# A nanobody against a hemipteran peptidylprolyl isomerase

The nanobody covers a patch of strands and loops on a peptidylprolyl isomerase from Hemiptera. Aromatic and aliphatic side chains lie there beside an aspartate and a loop rich in proline and serine. All structures and binding effects described here are computed, not measured.

Target sequence, possibly a single domain: MIQVCKLLYHDRIKSNWFNIINYTKKSFHFKSCEFKDFKTTNNIASSKKKTLEGGVIIQDLKVGIGAMAKNGKQVSVYYTGYLKGSNKIFDSITQSNGFQFKLGRGEVIKGWDVGVVGMKVGGKRIITCPPDSAYGSKGSPPNIPPNSTLIFDIEMIGIK

Starting nanobody: EVKLVESGGGLVQPGGSLRLSCAASGSISNFLRMGWYRQTPGKQRDLVADIGRGGLTNYGDSVKGRFTISRDNTKNTVYLQMNSLKPEDTAVYYCYGLTFAGREYWGQGTQVTVSS

This is the structural model for those sequences.
Amino acid sequence: MIQVCKLLYHDRIKSNWFNIINYTKKSFHFKSCEFKDFKTTNNIASSKKKTLEGGVIIQDLKVGIGAMAKNGKQVSVYYTGYLKGSNKIFDSITQSNGFQFKLGRGEVIKGWDVGVVGMKVGGKRIITCPPDSAYGSKGSPPNIPPNSTLIFDIEMIGIK
Amino acid sequence: EVKLVESGGGLVQPGGSLRLSCAASGSISNFLRMGWYRQTPGKQRDLVADIGRGGLTNYGDSVKGRFTISRDNTKNTVYLQMNSLKPEDTAVYYCYGLTFAGREYWGQGTQVTVSS
Repeated sequence: MIQVCKLLYHDRIKSNWFNIINYTKKSFHFKSCEFKDFKTTNNIASSKKKTLEGGVIIQDLKVGIGAMAKNGKQVSVYYTGYLKGSNKIFDSITQSNGFQFKLGRGEVIKGWDVGVVGMKVGGKRIITCPPDSAYGSKGSPPNIPPNSTLIFDIEMIGIK
Repeated sequence: EVKLVESGGGLVQPGGSLRLSCAASGSISNFLRMGWYRQTPGKQRDLVADIGRGGLTNYGDSVKGRFTISRDNTKNTVYLQMNSLKPEDTAVYYCYGLTFAGREYWGQGTQVTVSS
């Protein structure tokens, strides 16, 4: 049980320093080291990154249950987005109905249309989006500078 | 087709207040950020304020403390409460929207004039 707490703490500090503050209400039990079924509580948590099309990197913190997010589905998510490097948060929705969009339809940046696929409800995933899968060389100043890599903590809360 | 439609501009005396509104119409409803820029003749558009879907705000230095931006995501509407208005706030105010996909939309502008 001590290894699980150490791994989650170490991984969160390495990759999601600011997100710990925004994420903690629902998953703070990891910091308290509450004893649960280790595999159920820590499914592939923070141990493995996967590189997808467009250089998008995903890392599952928690694997959800039930239906899988696929292109064409209407999904609802909680998210926090921040700039890699500065770790400044540029937007966050973590309450109520979250943010809803149709996956795979260009309603969001490419990094999300690629990186959200395969999530299940209750799943938590870190999605790292290089500029070409985000807002590119143009960015969206002042909030998102040119050539920004973006990191998103995403929780899947609904799939329809 | 998406349109941003501003309202609430006009003439006001120094020290007065105005409230601008901007509603998005059309099929697009997923703006990451909405806000306001302003422009005086011969100058570039300057950020007045913007607000993210989750409520995070930015303000231009000259309006900080006097202007308040807010947003209703269910109506795709952004509001700018402008208090303690000064003659230097006179400009055309443009509604701005950035979608989650990175597309930018601009309103046609509404005139705000602050003069005695």

Numbering runs sequentially along each chain, with no antibody scheme. Each step mutates the best design so far and is compared with it.

## Step 1: L32R, F100Y and R103Y

The binder's Leu32, in CDR1, packs against target Asp91 and Tyr135. In CDR3, Phe100 rests on target Tyr79, Phe99 and Val108, its backbone hydrogen-bonding to Ile109 and Tyr135, while Arg103 has no steady contact.

The combination is superior by the score and is carried forward. Arg32 forms a salt bridge with Asp91 and hydrogen bonds to Tyr135 and Ser140. Tyr100 keeps the old contacts and adds a hydrogen bond to Tyr79; Tyr103 stays unengaged. Elsewhere, binder Asn58 gains packing on Pro142, Arg33 loses its grip on Phe90 and Asn143, and Asp50 loses its bond to Asn143. The new polar bonds may outweigh those losses, but this step cannot apportion credit.

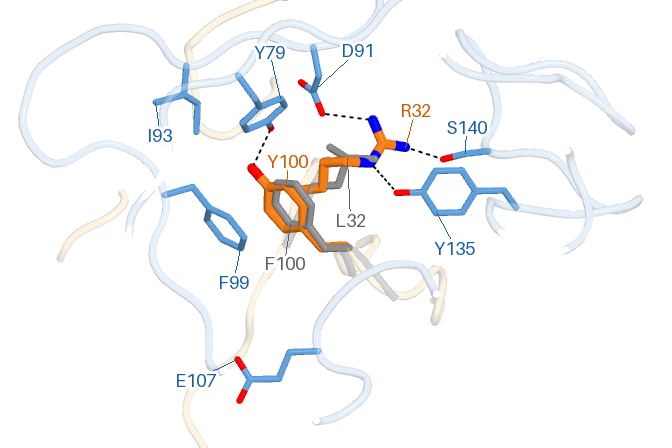
F100Y and L32R near target Tyr79, Asp91, Tyr135 and Ser140, with old side chains gray, new ones orange and target residues blue. Here and below, any dashes link polar atoms that lie close in one sampled model; the text follows the consensus of the predictions, so the two can differ.

## Step 2: G52L

Gly52, in the binder's CDR2, only grazes target Asp91. Leucine is predicted to be harmful here, so glycine stays. Leu52 does pack against Asp91, and the contacts leave the decline unexplained.

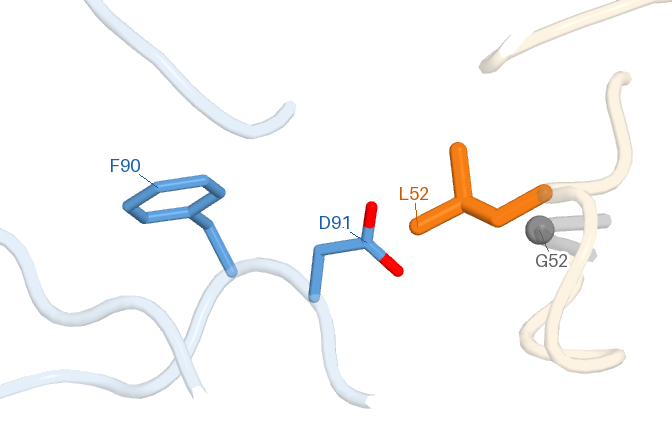
G52L beside target Phe90 and Asp91.

## Step 3: R53S, L56F and T99D

In the binder's CDR2, Arg53 lies against target Ile93 and Leu56 against Phe90; in CDR3, Thr99 brushes Tyr135. The trio is far inferior by the score and is dropped. No reliable pose emerges. Lost packing, added bulk or the new charge could each be responsible.

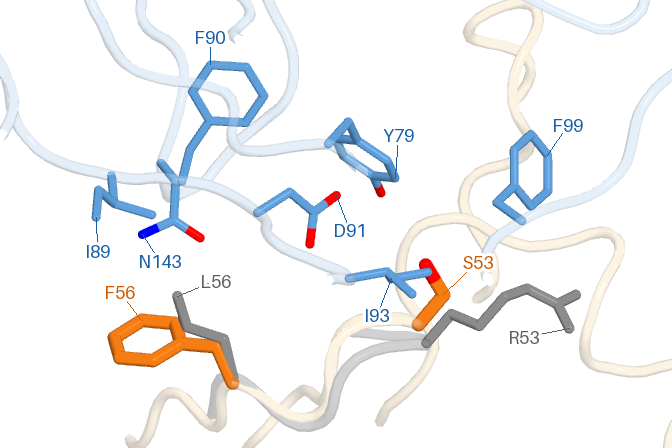
L56F and R53S, laid onto the earlier design's pose, near target Phe90, Ile93 and Phe99.

## Step 4: L98Q

The binder's CDR3 residue Leu98 makes only faint contact with target Ser140. Glutamine is predicted to be helpful and joins the best design so far. Gln98 both packs against Ser140 and hydrogen-bonds to it, suggesting that an amide suits this polar spot better than a hydrocarbon.

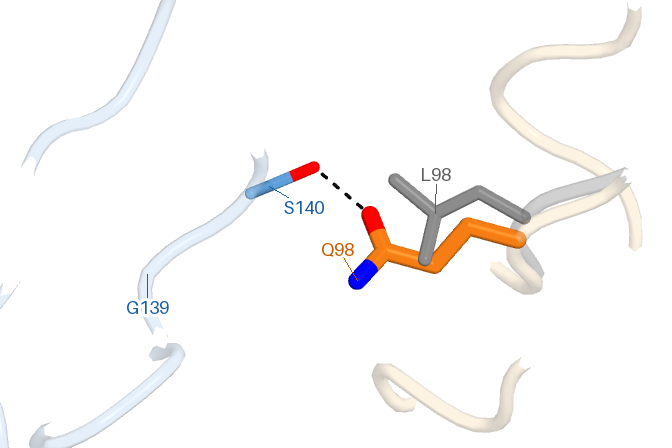
L98Q beside target Gly139 and Ser140.

## Step 5: R32Y, A101H and E104W

Binder Arg32 bonds with target Asp91, Tyr135 and Ser140. In CDR3, Ala101 sits on Val108 and Glu104 skims Lys138. Together the mutations are predicted to be very harmful and are discarded. The model cannot place this variant with confidence. Losing the salt bridge is one possible cause, crowding by the new rings another.

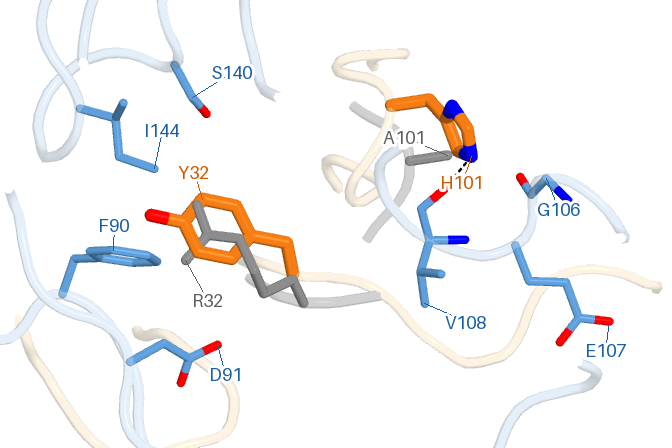
R32Y and A101H near target Asp91, Val108 and Ser140.

## Step 6: R32G

This mutation removes the binder side chain that links target Asp91, Tyr135 and Ser140. By the score, the variant is far inferior, and Arg32 stays. No dependable pose is found. With nothing else changed, the result suggests that the arginine helps anchor the complex.

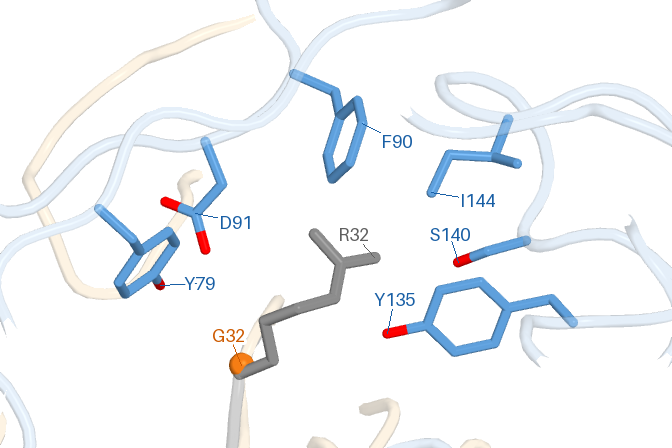
R32G among target Asp91, Tyr135 and Ser140.

## Step 7: R33K, G54M and G102A

These binder residues touch the target only lightly: Arg33 (CDR1) at Phe90 and Asn143, Gly54 (CDR2) at Ser92 and Ile93, and Gly102 (CDR3) at Tyr135. The set is predicted to be strongly harmful and is not kept. Its pose is uncertain. The glycines may provide clearance or backbone freedom, though no mutation is isolated.

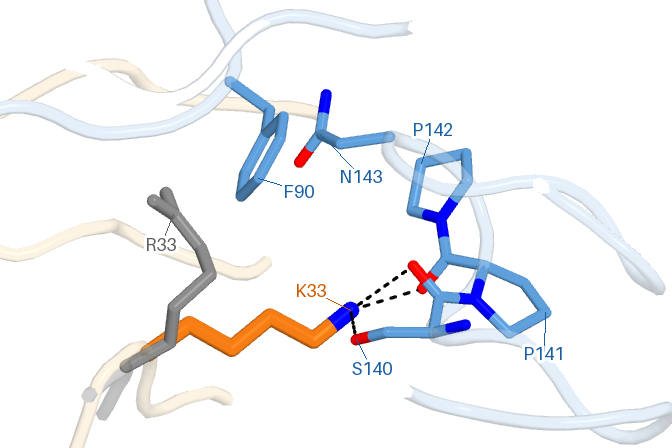
R33K near target Phe90, Pro141 and Asn143.

## Step 8: Y100F

This reversion removes the hydroxyl from binder Tyr100, which hydrogen-bonds to target Tyr79. Phenylalanine is inferior by the score, so tyrosine remains. Phe100 preserves the ring packing and backbone bonds, losing only the bond to Tyr79. That bond therefore seems to be a useful addition to the aromatic fit.

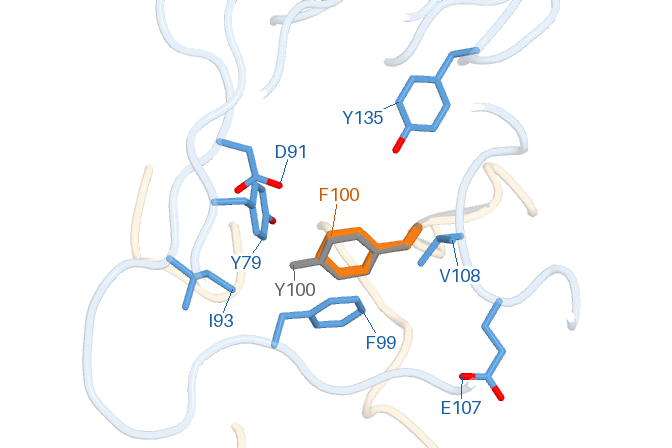
Y100F among target Tyr79, Phe99, Val108 and Tyr135.

## Step 9: L56Y

The binder's Leu56 packs against target Phe90. Tyrosine in its place is predicted to be harmful and is set aside. Tyr56 lies against Ile89 and Ser92 instead, perhaps because the larger ring cannot occupy leucine's hydrophobic seat.

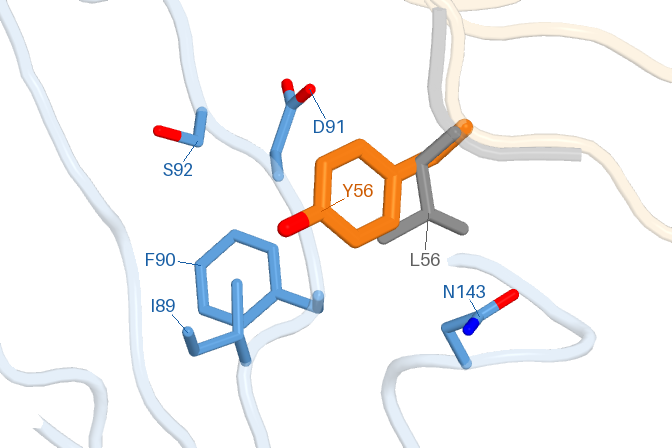
L56Y near target Ile89, Phe90 and Ser92.

## Step 10: R32N, L56R and Y100F

Binder Arg32 pairs with target Asp91, Leu56 rests on Phe90, and Tyr100 bonds to Tyr79. The triple variant is far inferior by the score and goes no further. It has no trustworthy pose. Y100F already carries a cost alone; asparagine's inability to form a salt bridge and a charge near Phe90 may add to it.

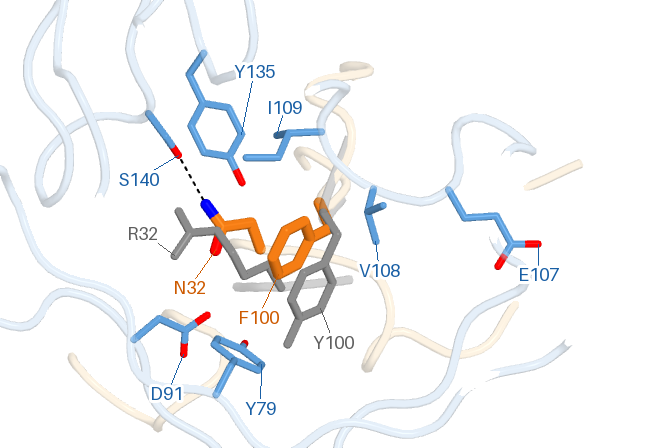
Y100F and R32N near target Tyr79, Asp91, Tyr135 and Ser140.

## Step 11: R32L

The starting leucine returns in place of binder Arg32, the partner of target Asp91, Tyr135 and Ser140. The reversion is predicted to be very harmful, and arginine is retained. Leu32 packs against Asp91 and Tyr135 but offers neither charge nor side-chain hydrogen bonds. Filling the space is apparently not enough, and L32R probably contributes to the gain in step 1.

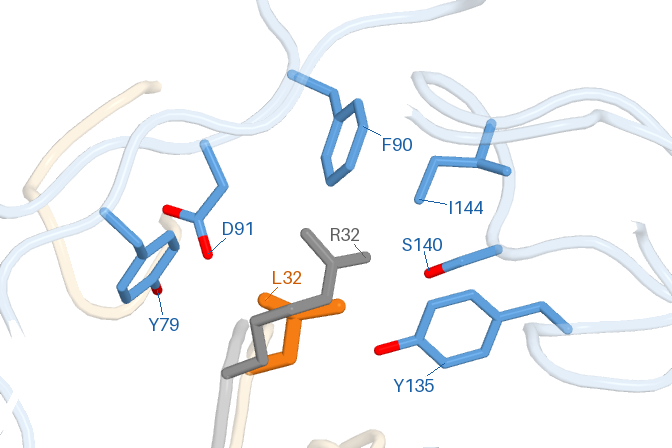
R32L beside target Asp91, Tyr135 and Ser140.

## Step 12: G102W

The binder's Gly102 is in marginal contact with target Tyr135. With tryptophan there, the design is far inferior by the score and is dropped. The prediction settles on no convincing pose. CDR3 may have no room for a side chain here, or may need a backbone shape that favors glycine.

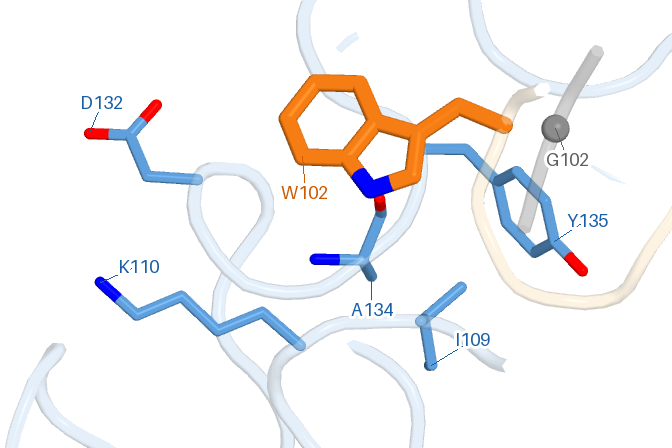
G102W near target Ile109, Ala134 and Tyr135.

## Step 13: G54Q

Binder Gly54 lightly touches target Ser92 and Ile93. Glutamine is predicted to be strongly harmful, so glycine stays.

Gln54 packs against Ile93, but other contacts shift. Binder Arg32 loses its packing on Asp91 and its bond to Tyr135, gaining bonds to Asn143 and the Ser140 backbone. Binder Asn58 loses its bond to Asn143. The added side chain may nudge the nanobody out of its better seating.

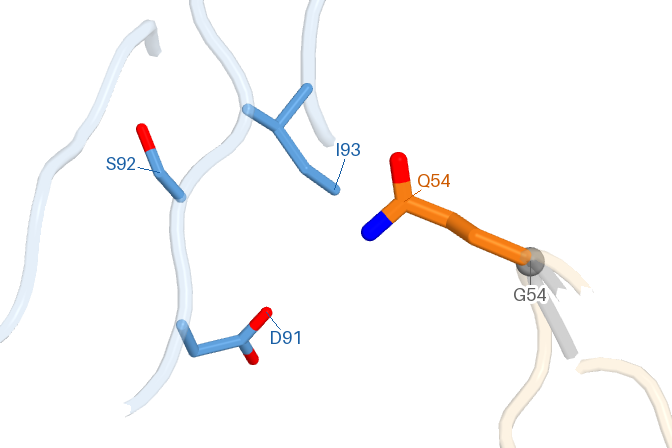
G54Q near target Asp91, Ser92 and Ile93, with the old binder laid onto the new pose.

## Step 14: G102T

Threonine, a small branched residue, replaces binder Gly102 at the fringe of target Tyr135. This is far inferior by the score and is not adopted. As with tryptophan, the pose is unreliable, which suggests that even a modest side chain disturbs this part of CDR3.

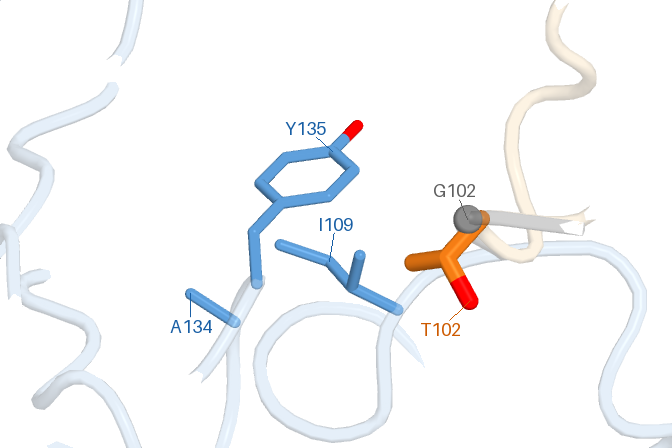
G102T near target Ile109, Ala134 and Tyr135.

## Step 15: Y100E

The ring of binder Tyr100 nestles against target Tyr79, Phe99 and Val108. Exchanging it for glutamate is predicted to be very harmful, and tyrosine is kept. No credible pose results. Glutamate would remove the ring and put a charge among hydrophobic groups, a likely reason it fares much worse than phenylalanine.

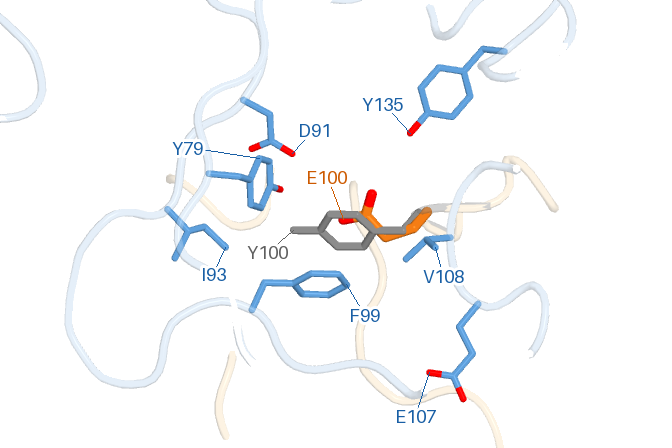
Y100E among target Tyr79, Phe99 and Val108.

## Step 16: G52L

In the best design so far, which now includes Gln98, binder Gly52 has no lasting target contact. Leucine is superior by the score and is carried forward.

Leu52 packs against target Asp91. Binder Arg33 gains a hydrogen bond to the Pro141 backbone, while Arg32 loses its packing on Asp91 but keeps the salt bridge. The reversal from step 2 may reflect slightly different seating with Gln98 present, though the contacts do not establish this.

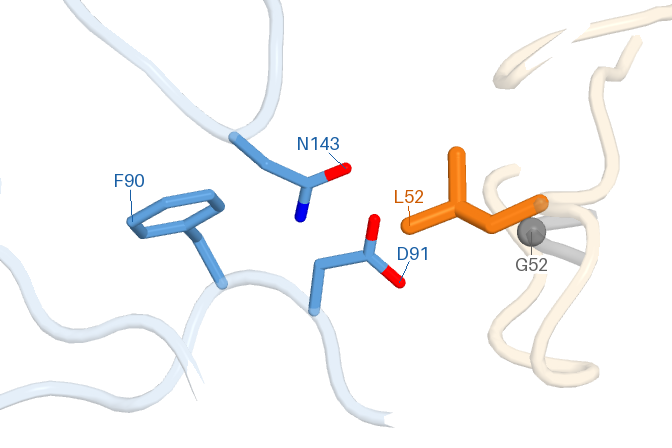
G52L near target Phe90, Asp91 and Asn143.

## The best design overall

The step 16 design carries L32R, G52L, L98Q, F100Y and R103Y. It is far superior to the start by the score, and its interface is predicted with confidence.

Final nanobody: EVKLVESGGGLVQPGGSLRLSCAASGSISNFRRMGWYRQTPGKQRDLVADILRGGLTNYGDSVKGRFTISRDNTKNTVYLQMNSLKPEDTAVYYCYGQTYAGYEYWGQGTQVTVSS

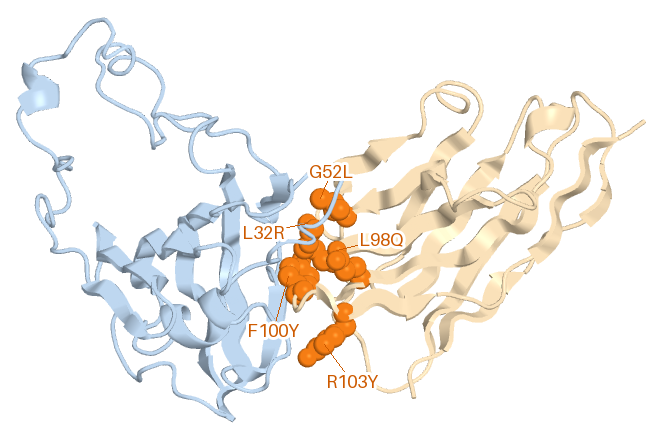
The final complex, with the target pale blue, the binder pale orange and side chains that differ from the start as orange spheres.

## What this target wants from a binder

The predictions favor an interface built on binder positions 32 and 100. Position 32 calls for arginine, whose long, positive side chain joins target Asp91, Tyr135 and Ser140. Position 100 calls for an aromatic ring against target Tyr79, Phe99 and Val108, preferably tyrosine for its extra hydrogen bond.

Glutamine at binder position 98 suits target Ser140. Leucine at 52 is favored only in the design containing Gln98, and Tyr103 has no demonstrated role. Supporting contacts, not tested individually, come from binder Asn30, Arg33, Leu47, Arg53, Asn58 and Ala101.

The predictions argue against removing the charge at binder position 32, placing an acid at 100 or swapping Leu56 for tyrosine. They also favor keeping glycine at 54 and 102: both barely meet the target, yet every variant that gives either a side chain is predicted to be very harmful.